# Mutations of a minibinder against a Flavobacteriales HD phosphohydrolase

Target, a metal-dependent HD superfamily phosphohydrolase from Flavobacteriales: MLKQIFTTLLSNYTQDSDYIESLWSDISKQHHKKTRYYHNLSHLDYLYHNLVEVKNKIKDWDMVLFALFYHDYTYNVLKQDNEEQSAKKAIAVLNSLSIDKNRIILCSDMILATKGHNNSESSDINYFTDADLSILGSSWKNYETYYKNVRKEYKYYPNFMYNKGRIKVLNHFIHMPAIFKSEYFYKKFEEKAKENLQQEIDLLSN

Starting binder, 81 residues: MKSSDLLSKEEKRKIGRQVVEYLGVEPDMPLDEDVPADSPEGKLQRLYRDFARAEGDEDKEEEIFEKILDLYEEHKPENII

A model of the two together, with the target as the first chain:
């Protein structure tokens, strides 16, 4: 399904089917790395299905889809520039498709926004980052599966270092006035997300 | 000050042994050939195997775990989400 969505998206910008296939093969390769327990194609699929629910409110759907496919292109837990490198890859691909500069900037800004998940003046960016965080407001069972998979991605970090870093991130979100910036995602996910985050903090603090 | 500065030598050795056990590292375990040797992951893999090989030699365990901690400070996790 994601391959078909990607192929249809790219077909709006190029007729070079070999190029489209090579781009998909590259995305698939990155997201099938054995170290990606959460940040794989299942995460992209979950993100897509949440974005579809607000598609009619999104101004540039194609740029949101490009951000979806490329925002985790680079993901190495031992590096601090994953979002910047992912954005660089997206920019290179979008330039090769002769896409307008302002739309490329929008896509790049969506990817970069996944670093801090701060409020943006662009509604498209807020919908994208809200969808990216929607797992936080899922059922406890799904939230638990998510954070255990993230723990596996950080397998080389001892508990004292992982727990300190994880608690810091969880507290960052809990102390935000709102985790979710858009009305749709806030109403759907905010309350459960704060409950899930606090429950995980409690478990990590024991 | 580094997070590790609050740990005694014995606490550091205990943590190292716990990680070796958690990861299932054996002294004679082959390294994962798909991980580049010069990458942080490759360096950590070798250091933990060296730690497992040093079992019973507390001075060597301490020396190796300090190298592991230095590598963690270089690659400190910032956005675990």
């Amino acid at each position: 399904m994601l391959k078909q969505i990607f192929t249809t998206l790219l077909s709006n910008y190029t007729q070079d089917s070999d190029y489209i296939e090579s781009l998909w093969s590259d995305i698939s390769k990155q997201h099938h790395k054995k170290t990606r327990y959460y940040h794989n194609l299942s995460h992209l699929d979950y993100l897509y299905h949440n974005l579809v629910e607000v598609k009619n409110k999104i101004k540039d759907w194609d740029m949101v889809l490009f951000a979806l496919f490329y925002h985790d292109y680079t993901y190495n837990v031992l590096k601090q520039d994953n979002e910047e490198q992912s954005a660089k890859k997206a920019i290179a691909v979008l330039n090769s498709l002769s896409i307008d500069k302002n739309r490329i900037i929008l896509c790049s800004d969506m990817i970069l926004a996944t670093k801090g998940h701060n409020n943006s003046e662009s509604s498209d960016i807020n919908y994208f980052t809200d969808a990216d965080l929607s797992i936080l407001g899922s059922s406890w069972k799904n939230y638990e599966t998510y954070y255990k998979n993230v723990r596996k991605e950080y397998k080389y970090y001892p508990n004292f270092m992982y727990n300190k870093g994880r608690i810091k991130v969880l507290n960052h979100f809990i102390h935000m006035p709102a985790i979710f910036k858009s009305e749709y995602f806030y109403k759907k996910f905010e309350e459960k997300a704060k409950e899930n985050l606090q429950q995980e903090i409690d478990l990590l603090s024991n | 000050m580094k997070s590790s500065d609050l740990l005694s030598k014995e606490e550091k050795r205990k943590i190292g042994r716990q990680v070796v056990e958690y990861l299932g590292v054996e002294p004679d375990m082959p390294l994962d050939e798909d991980v580049p040797a010069d990458s942080p992951e490759g360096k950590l893999q070798r250091l933990y195997r060296d730690f497992a090989r040093a079992e019973g030699d507390e001075d060597k365990e301490e020396e190796i775990f300090e190298k592991i901690l230095d590598l963690y400070e270089e690659h400190k996790p910032e956005n675990i989400i």

The site had two main parts. Target residues K155, Y156, Y157, P158, F160 and M161, together with L78 from another loop, faced the binder's three helices. The binder's C-terminal tail ran past target Q80 and Y154 to a largely nonpolar patch that included L136, Y162, V169 and F173.

Every structure and outcome here was computed, and no binding was measured. Each variant was built from, and compared with, the best design up to that point, called the reference.

## L69->D + Y72->E

The calculation disfavored L69->D + Y72->E. In binder helix 3, Y72 had rested against target Y156, Y157, P158 and M161 and hydrogen-bonded to the Y156 backbone, while L69 grazed target F160. The variant could not be placed reliably on the target. Two carboxylates were probably a poor match for this nonpolar surface, since burying a charge strips away its water.

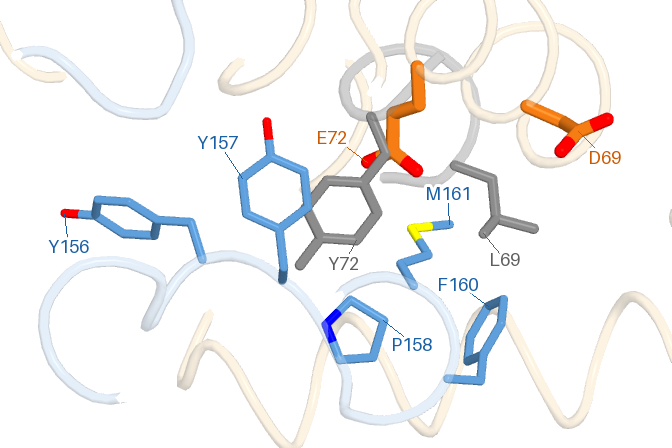
Binder mutations L69->D + Y72->E, with old side chains in gray, new ones in orange, and target Y156, Y157, P158, F160 and M161 in blue. Here and below, any dashes link polar atoms that lie close in one sampled model; some don't hold up in repeat predictions, and the text doesn't count them.

## P40->L + E78->K

P40->L + E78->K scored about level with the reference. Binder position 40 still touched target L78, and binder position 78 still touched target Q80 despite its reversed charge. Binder L44 and H75 lost their contacts with target L78 at no evident net cost.

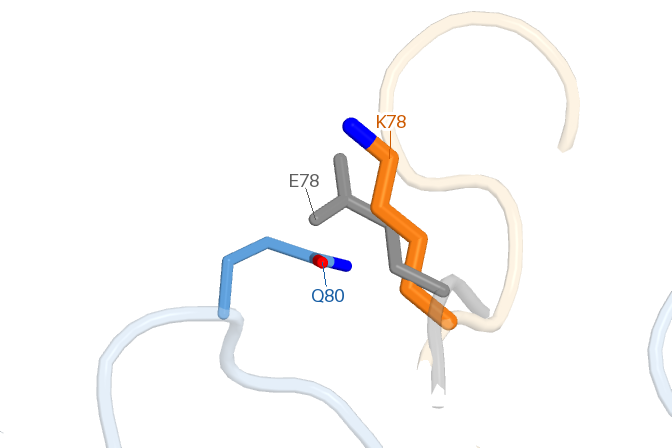
Binder mutation E78->K beside target Q80.

## V19->Q

V19->Q was favored by the calculation and was carried forward. Valine in binder helix 1 had offered only nonpolar contact with target P158. Glutamine kept that contact and added hydrogen bonds to the backbone of target K155 and Y156, the likely source of the gain. Elsewhere, binder Q45 formed a hydrogen bond to target Y156, and binder I81 reached target L133.

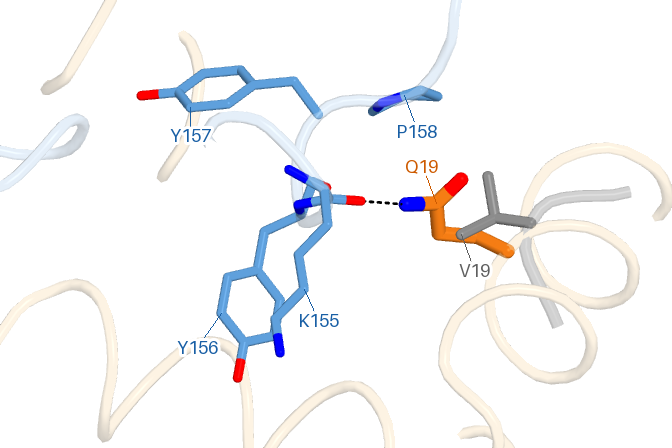
Binder mutation V19->Q with target K155, Y156, Y157 and P158.

## I80->V

I80->V made little difference and was not kept. In the binder's tail, valine met the same target residues as isoleucine (Y154, Y162, G165 and R166) and preserved the backbone hydrogen bond to R166. A slightly smaller branched hydrophobe apparently sufficed.

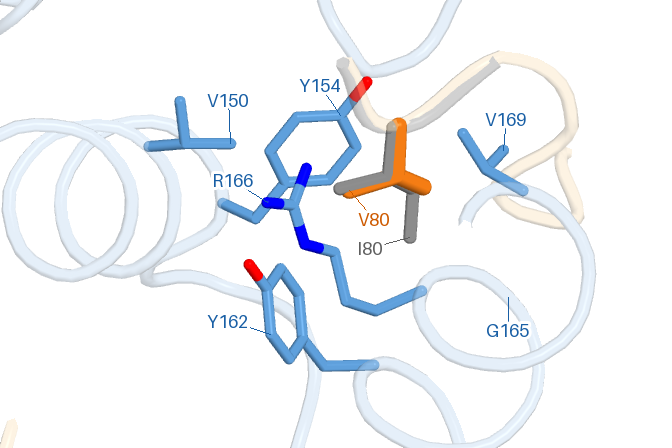
Binder mutation I80->V among target Y154, Y162, G165 and R166.

## I15->L + Q19->V

By the score, I15->L + Q19->V was far inferior, and the prediction gave no dependable binding arrangement. Valine could not supply the backbone-directed hydrogen bonds of binder Q19, and leucine changed the shape of a helix 1 side chain that had fitted against target P158 and F160. Because the starting design had docked with V19, the leucine may have added to the damage.

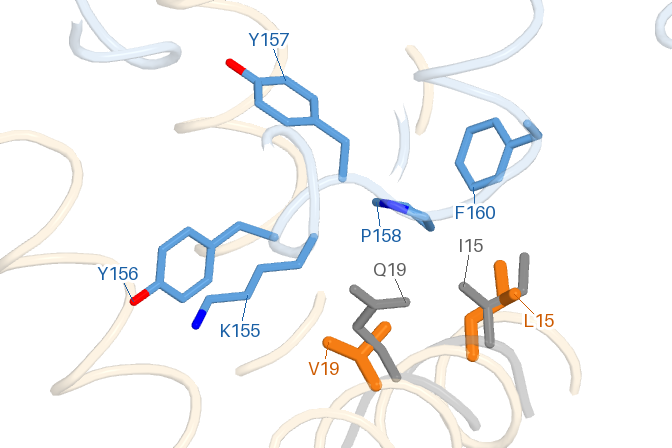
Binder mutations I15->L + Q19->V near target K155, Y156, P158 and F160.

## L23->D + N79->M

L23->D + N79->M was strongly disfavored. In the reference, binder L23 in helix 1 lay against target K155 and Y156, while tail residue N79 hydrogen-bonded to target E83 and, through its backbone, to target Y154. The variant put a charge at a packing position and a hydrophobe at a polar one. Either could have been responsible, and there was no trustworthy model of the complex to inspect.

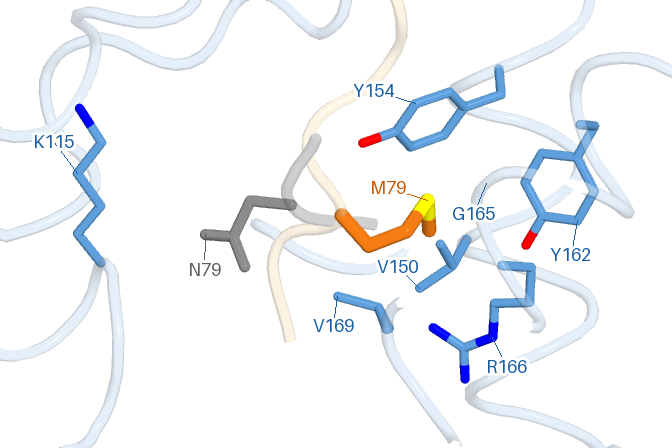
Binder mutation N79->M with target K115, Y154, Y162 and R166.

## Q19->N

Q19->N proved inferior by the score. Asparagine carries the same amide on a side chain one methylene shorter, and here it made neither hydrogen bond to the target backbone and only brushed target P158. Binder Q45 also lost hold of target Y156. The position seemed to need reach as well as polarity.

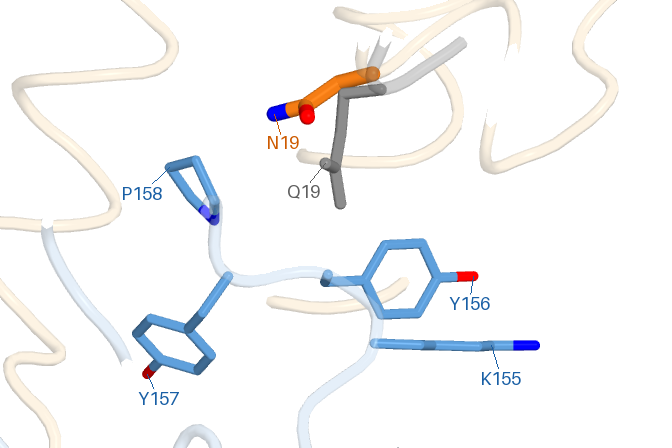
Binder mutation Q19->N beside target K155, Y156, Y157 and P158.

## I15->A + L23->M

The pair I15->A + L23->M was disfavored. Binder A15 lost target P158 and scarcely reached F160, while binder M23 kept target Y156 but lost K155. Thinner packing along helix 1 plausibly outweighed the new contacts, a hydrogen bond from binder Y48 to the target Y156 backbone and packing of binder P77 against target M161.

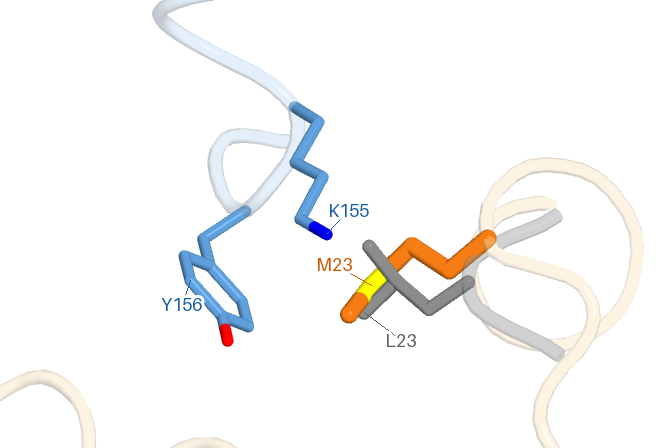
Binder mutation L23->M next to target K155 and Y156.

## S3->V + Q19->V

S3->V + Q19->V scored far below the reference. V3, in the binder's N-terminal loop, made fuller contact with target F160 than serine had. Binder V19 retained target P158 but lacked glutamine's hydrogen bonds, and binder Q45 again let go of target Y156. The result fitted a need for Q19, although the effect of V3 was not tested alone.

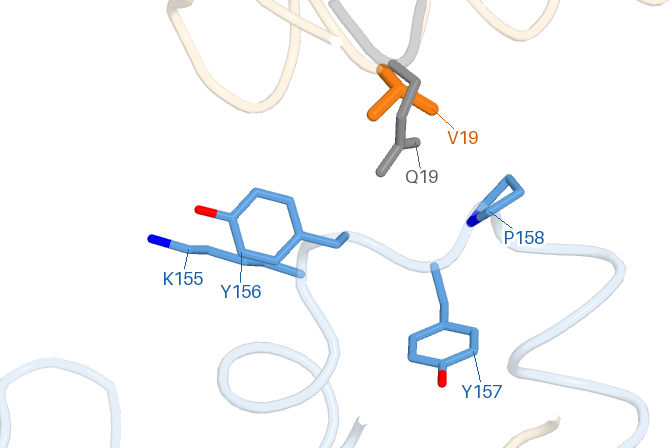
Binder mutation Q19->V with target K155, Y156, Y157 and P158.

## S4->D

With S4->D, the score was essentially unchanged, and the reference stood. Both side chains only skimmed target F160 from the binder's N-terminal loop, so the added charge probably remained in solvent.

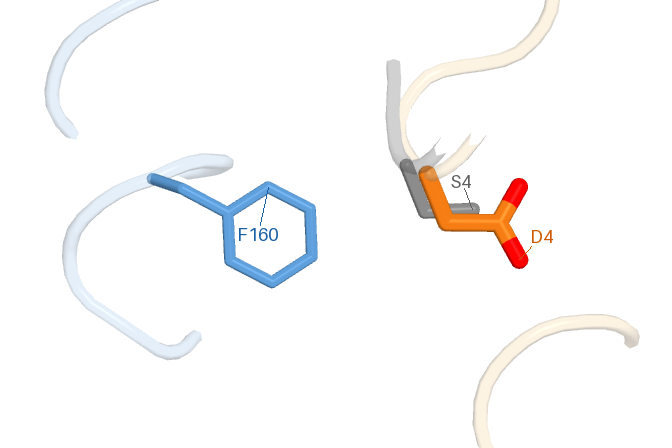
Binder mutation S4->D near target F160.

## E41->V + I80->N

The calculation disfavored E41->V + I80->N. Position 41 in binder helix 2 touched target L78 as before. Binder N80 formed hydrogen bonds with target E83 and Y154, but gave up isoleucine's packing against target Y154, Y162, G165 and R166 and its backbone bond to R166. Binder P77 and E78 also lost contacts, and Q19 lost its bond to target Y156. Set beside the neutral I80->V, this suggested that new polar bonds could not replace the tail's nonpolar fit.

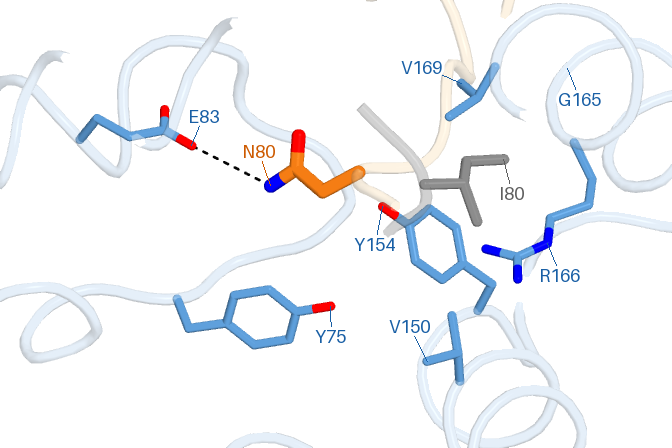
Binder mutation I80->N among target E83, Y154, G165 and R166.

## Y72->F

Y72->F was far superior by the score and became the reference. Phenylalanine preserved the ring's contacts with target Y156, Y157, P158 and M161, losing only the hydroxyl's bond to the Y156 backbone. Binder helix 2 now engaged that target residue more fully: Y48 packed against it and bonded to its backbone, and E41 also hydrogen-bonded to it.

Removing the hydroxyl may have let these neighbors settle into a better arrangement. A buried polar group must repay the cost of leaving water, so a hydrogen bond in a model is not necessarily a net benefit.

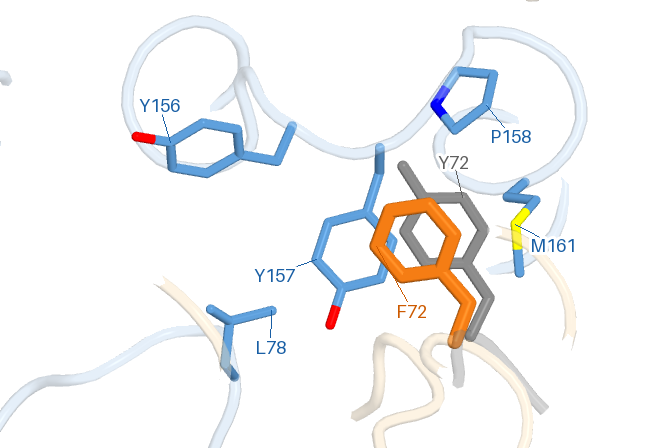
Binder mutation Y72->F with target L78, Y156, Y157, P158 and M161.

## Y48->F + P77->E

Y48->F + P77->E was heavily disfavored. Binder F48 still lay against target Y156 but could not bond to its backbone. In the tail, E77 kept target Y157 and lost proline's contacts with target Y154 and M161. Backbone hydrogen bonds from binder H75 to target Y157 and from binder I81 to target H39 also disappeared, hinting that the tail had shifted. The penalty could not be divided between the two mutations.

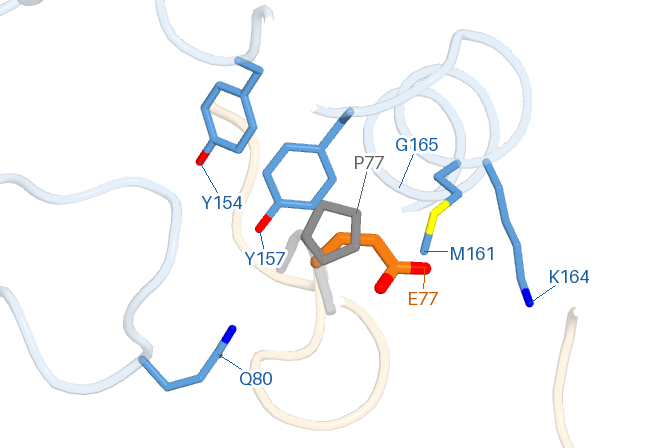
Binder mutation P77->E near target Q80, Y154, Y157 and M161.

## F72->L + K76->P

The calculation favored F72->L + K76->P, and both mutations were carried forward. Binder L72 held target Y156, Y157 and M161 but no longer reached P158. Its helix 3 neighbors L69 and E73 gained contacts with target F160 and M161, respectively, while binder P77 lost M161. Binder P76 kept lysine's backbone hydrogen bond to target Q80.

The smaller leucine may have let the helix sit closer, and proline may have stiffened the start of the tail. Neither was tested alone, so the credit belonged to the pair.

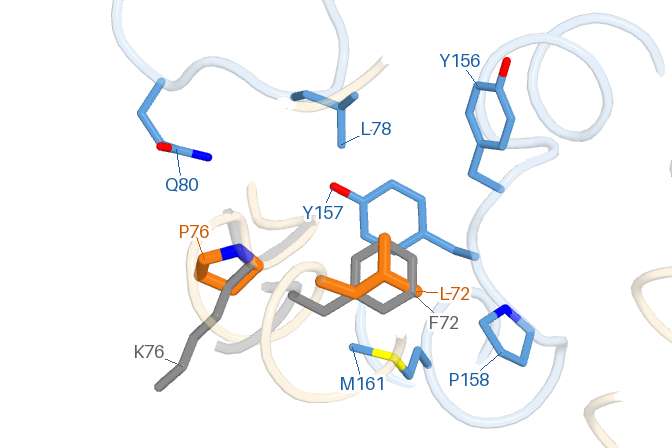
Binder mutations F72->L + K76->P with target Q80, Y156, Y157, P158 and M161.

## L23->F + L72->Y

L23->F + L72->Y was far inferior by the score. Binder F23 touched target K155 and Y156, as leucine had. Binder Y72 regained target P158 and its bond to the Y156 backbone, but binder E41 and Y48 both lost their hydrogen bonds to that residue. This reversed the pattern seen with Y72->F and pointed to the hydroxyl, without clearing the bulkier F23.

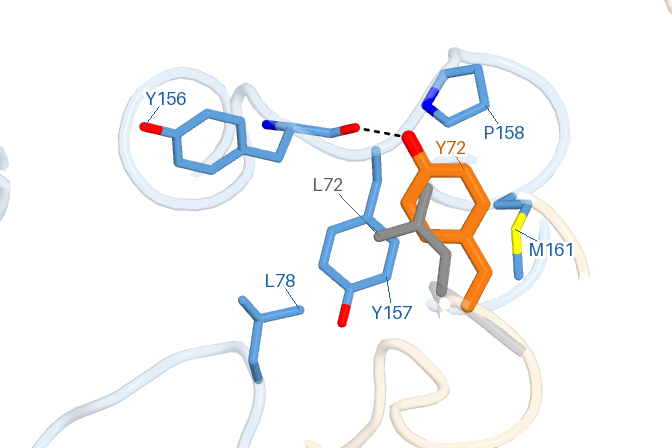
Binder mutation L72->Y beside target Y156, Y157, P158 and M161.

## S3->D + L72->Y

S3->D + L72->Y was strongly disfavored. Binder D3 kept contact with target F160 and added a salt bridge to target K164. Yet binder Y72 again took up the target Y156 backbone, and the bonds from binder E41 and Y48 again vanished. The same losses with a different partner mutation strengthened the case against tyrosine here.

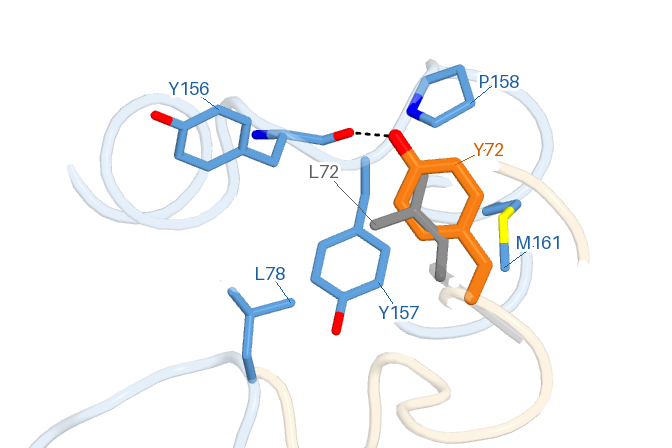
Binder mutation L72->Y with target L78, Y156, Y157, P158 and M161.

## I15->V + E41->A

I15->V + E41->A was neither favored nor disfavored, and was not kept. Binder V15 retained target P158 but lost F160, and binder A41 gave up the hydrogen bond and close packing with target Y156. The contacts did not explain why these losses were tolerated, but the E41 bond appeared dispensable.

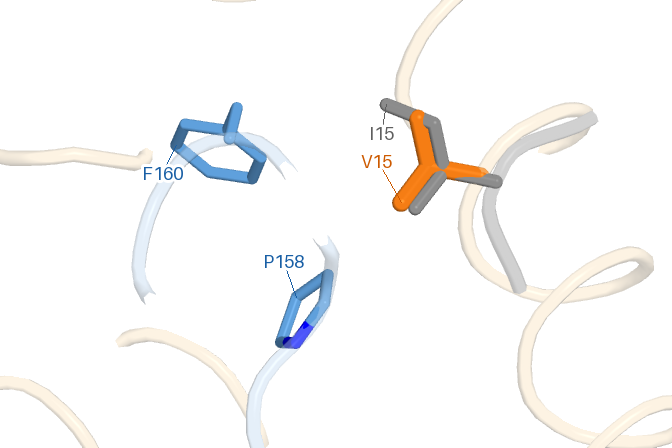
Binder mutation I15->V next to target P158 and F160.

## I15->V + F65->L

I15->V + F65->L scored about the same as the reference, which was retained. This time binder V15 touched both target P158 and F160. Binder F65 in helix 3 had only grazed target P158, so leucine's lack of a lasting contact probably cost little. A new salt bridge between binder D32 and target K34 brought no evident net gain.

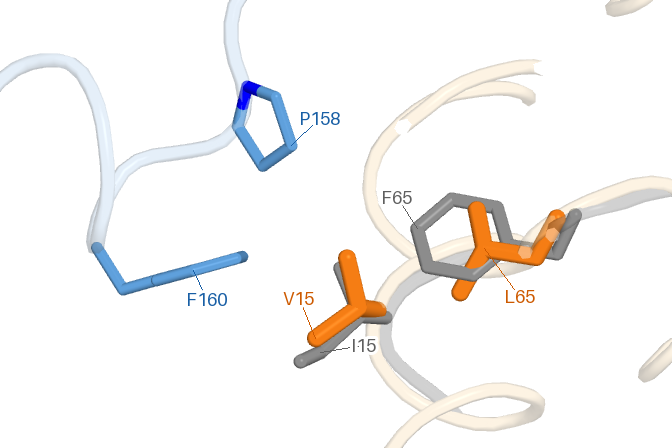
Binder mutations I15->V + F65->L near target P158 and F160.

## V19->Q + Y72->L + K76->P

The best design, far superior to the start by the score, carried V19->Q + Y72->L + K76->P: MKSSDLLSKEEKRKIGRQQVEYLGVEPDMPLDEDVPADSPEGKLQRLYRDFARAEGDEDKEEEIFEKILDLLEEHPPENII

Its interface was predicted with confidence.

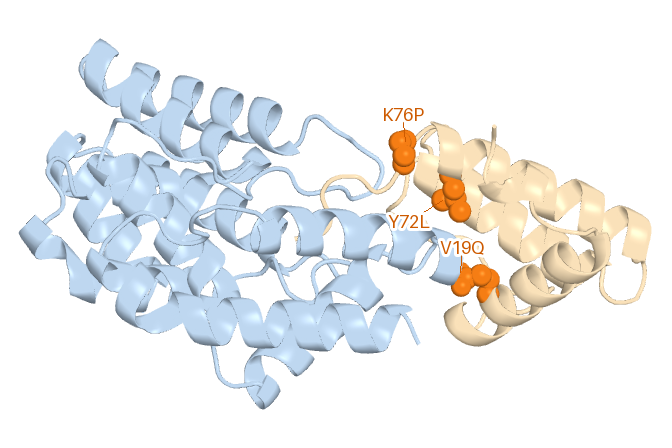
The whole final complex, with the target in pale blue, the binder in pale orange, and side chains that differ from the start as orange spheres.

The predictions favored a binder that surrounded target Y156 and satisfied the nearby backbone. The clearest requirements were glutamine at binder position 19, long enough to reach that backbone, and a nonpolar side chain at 72, either phenylalanine or, alongside P76, leucine. Binder Q45 and Y48 added hydrogen bonds to target Y156, and L23 and L44 packed around it. Isoleucine or valine at binder position 15 covered target P158.

In the binder's tail, the favored arrangement had prolines at 76 and 77, asparagine at 79 facing target E83, and isoleucine or valine at 80. Binder I81 lay against target L133, L136, V169 and F173, though it was never varied.

The calculations argued most clearly against tyrosine at binder position 72 and shorter side chains at 19. On the weaker evidence of paired mutations, they also disfavored acidic residues at packing positions 23, 69, 72 and 77, alanine or leucine at 15, phenylalanine at 48, methionine at 79 and asparagine at 80. Variants that gained peripheral salt bridges showed no predicted advantage.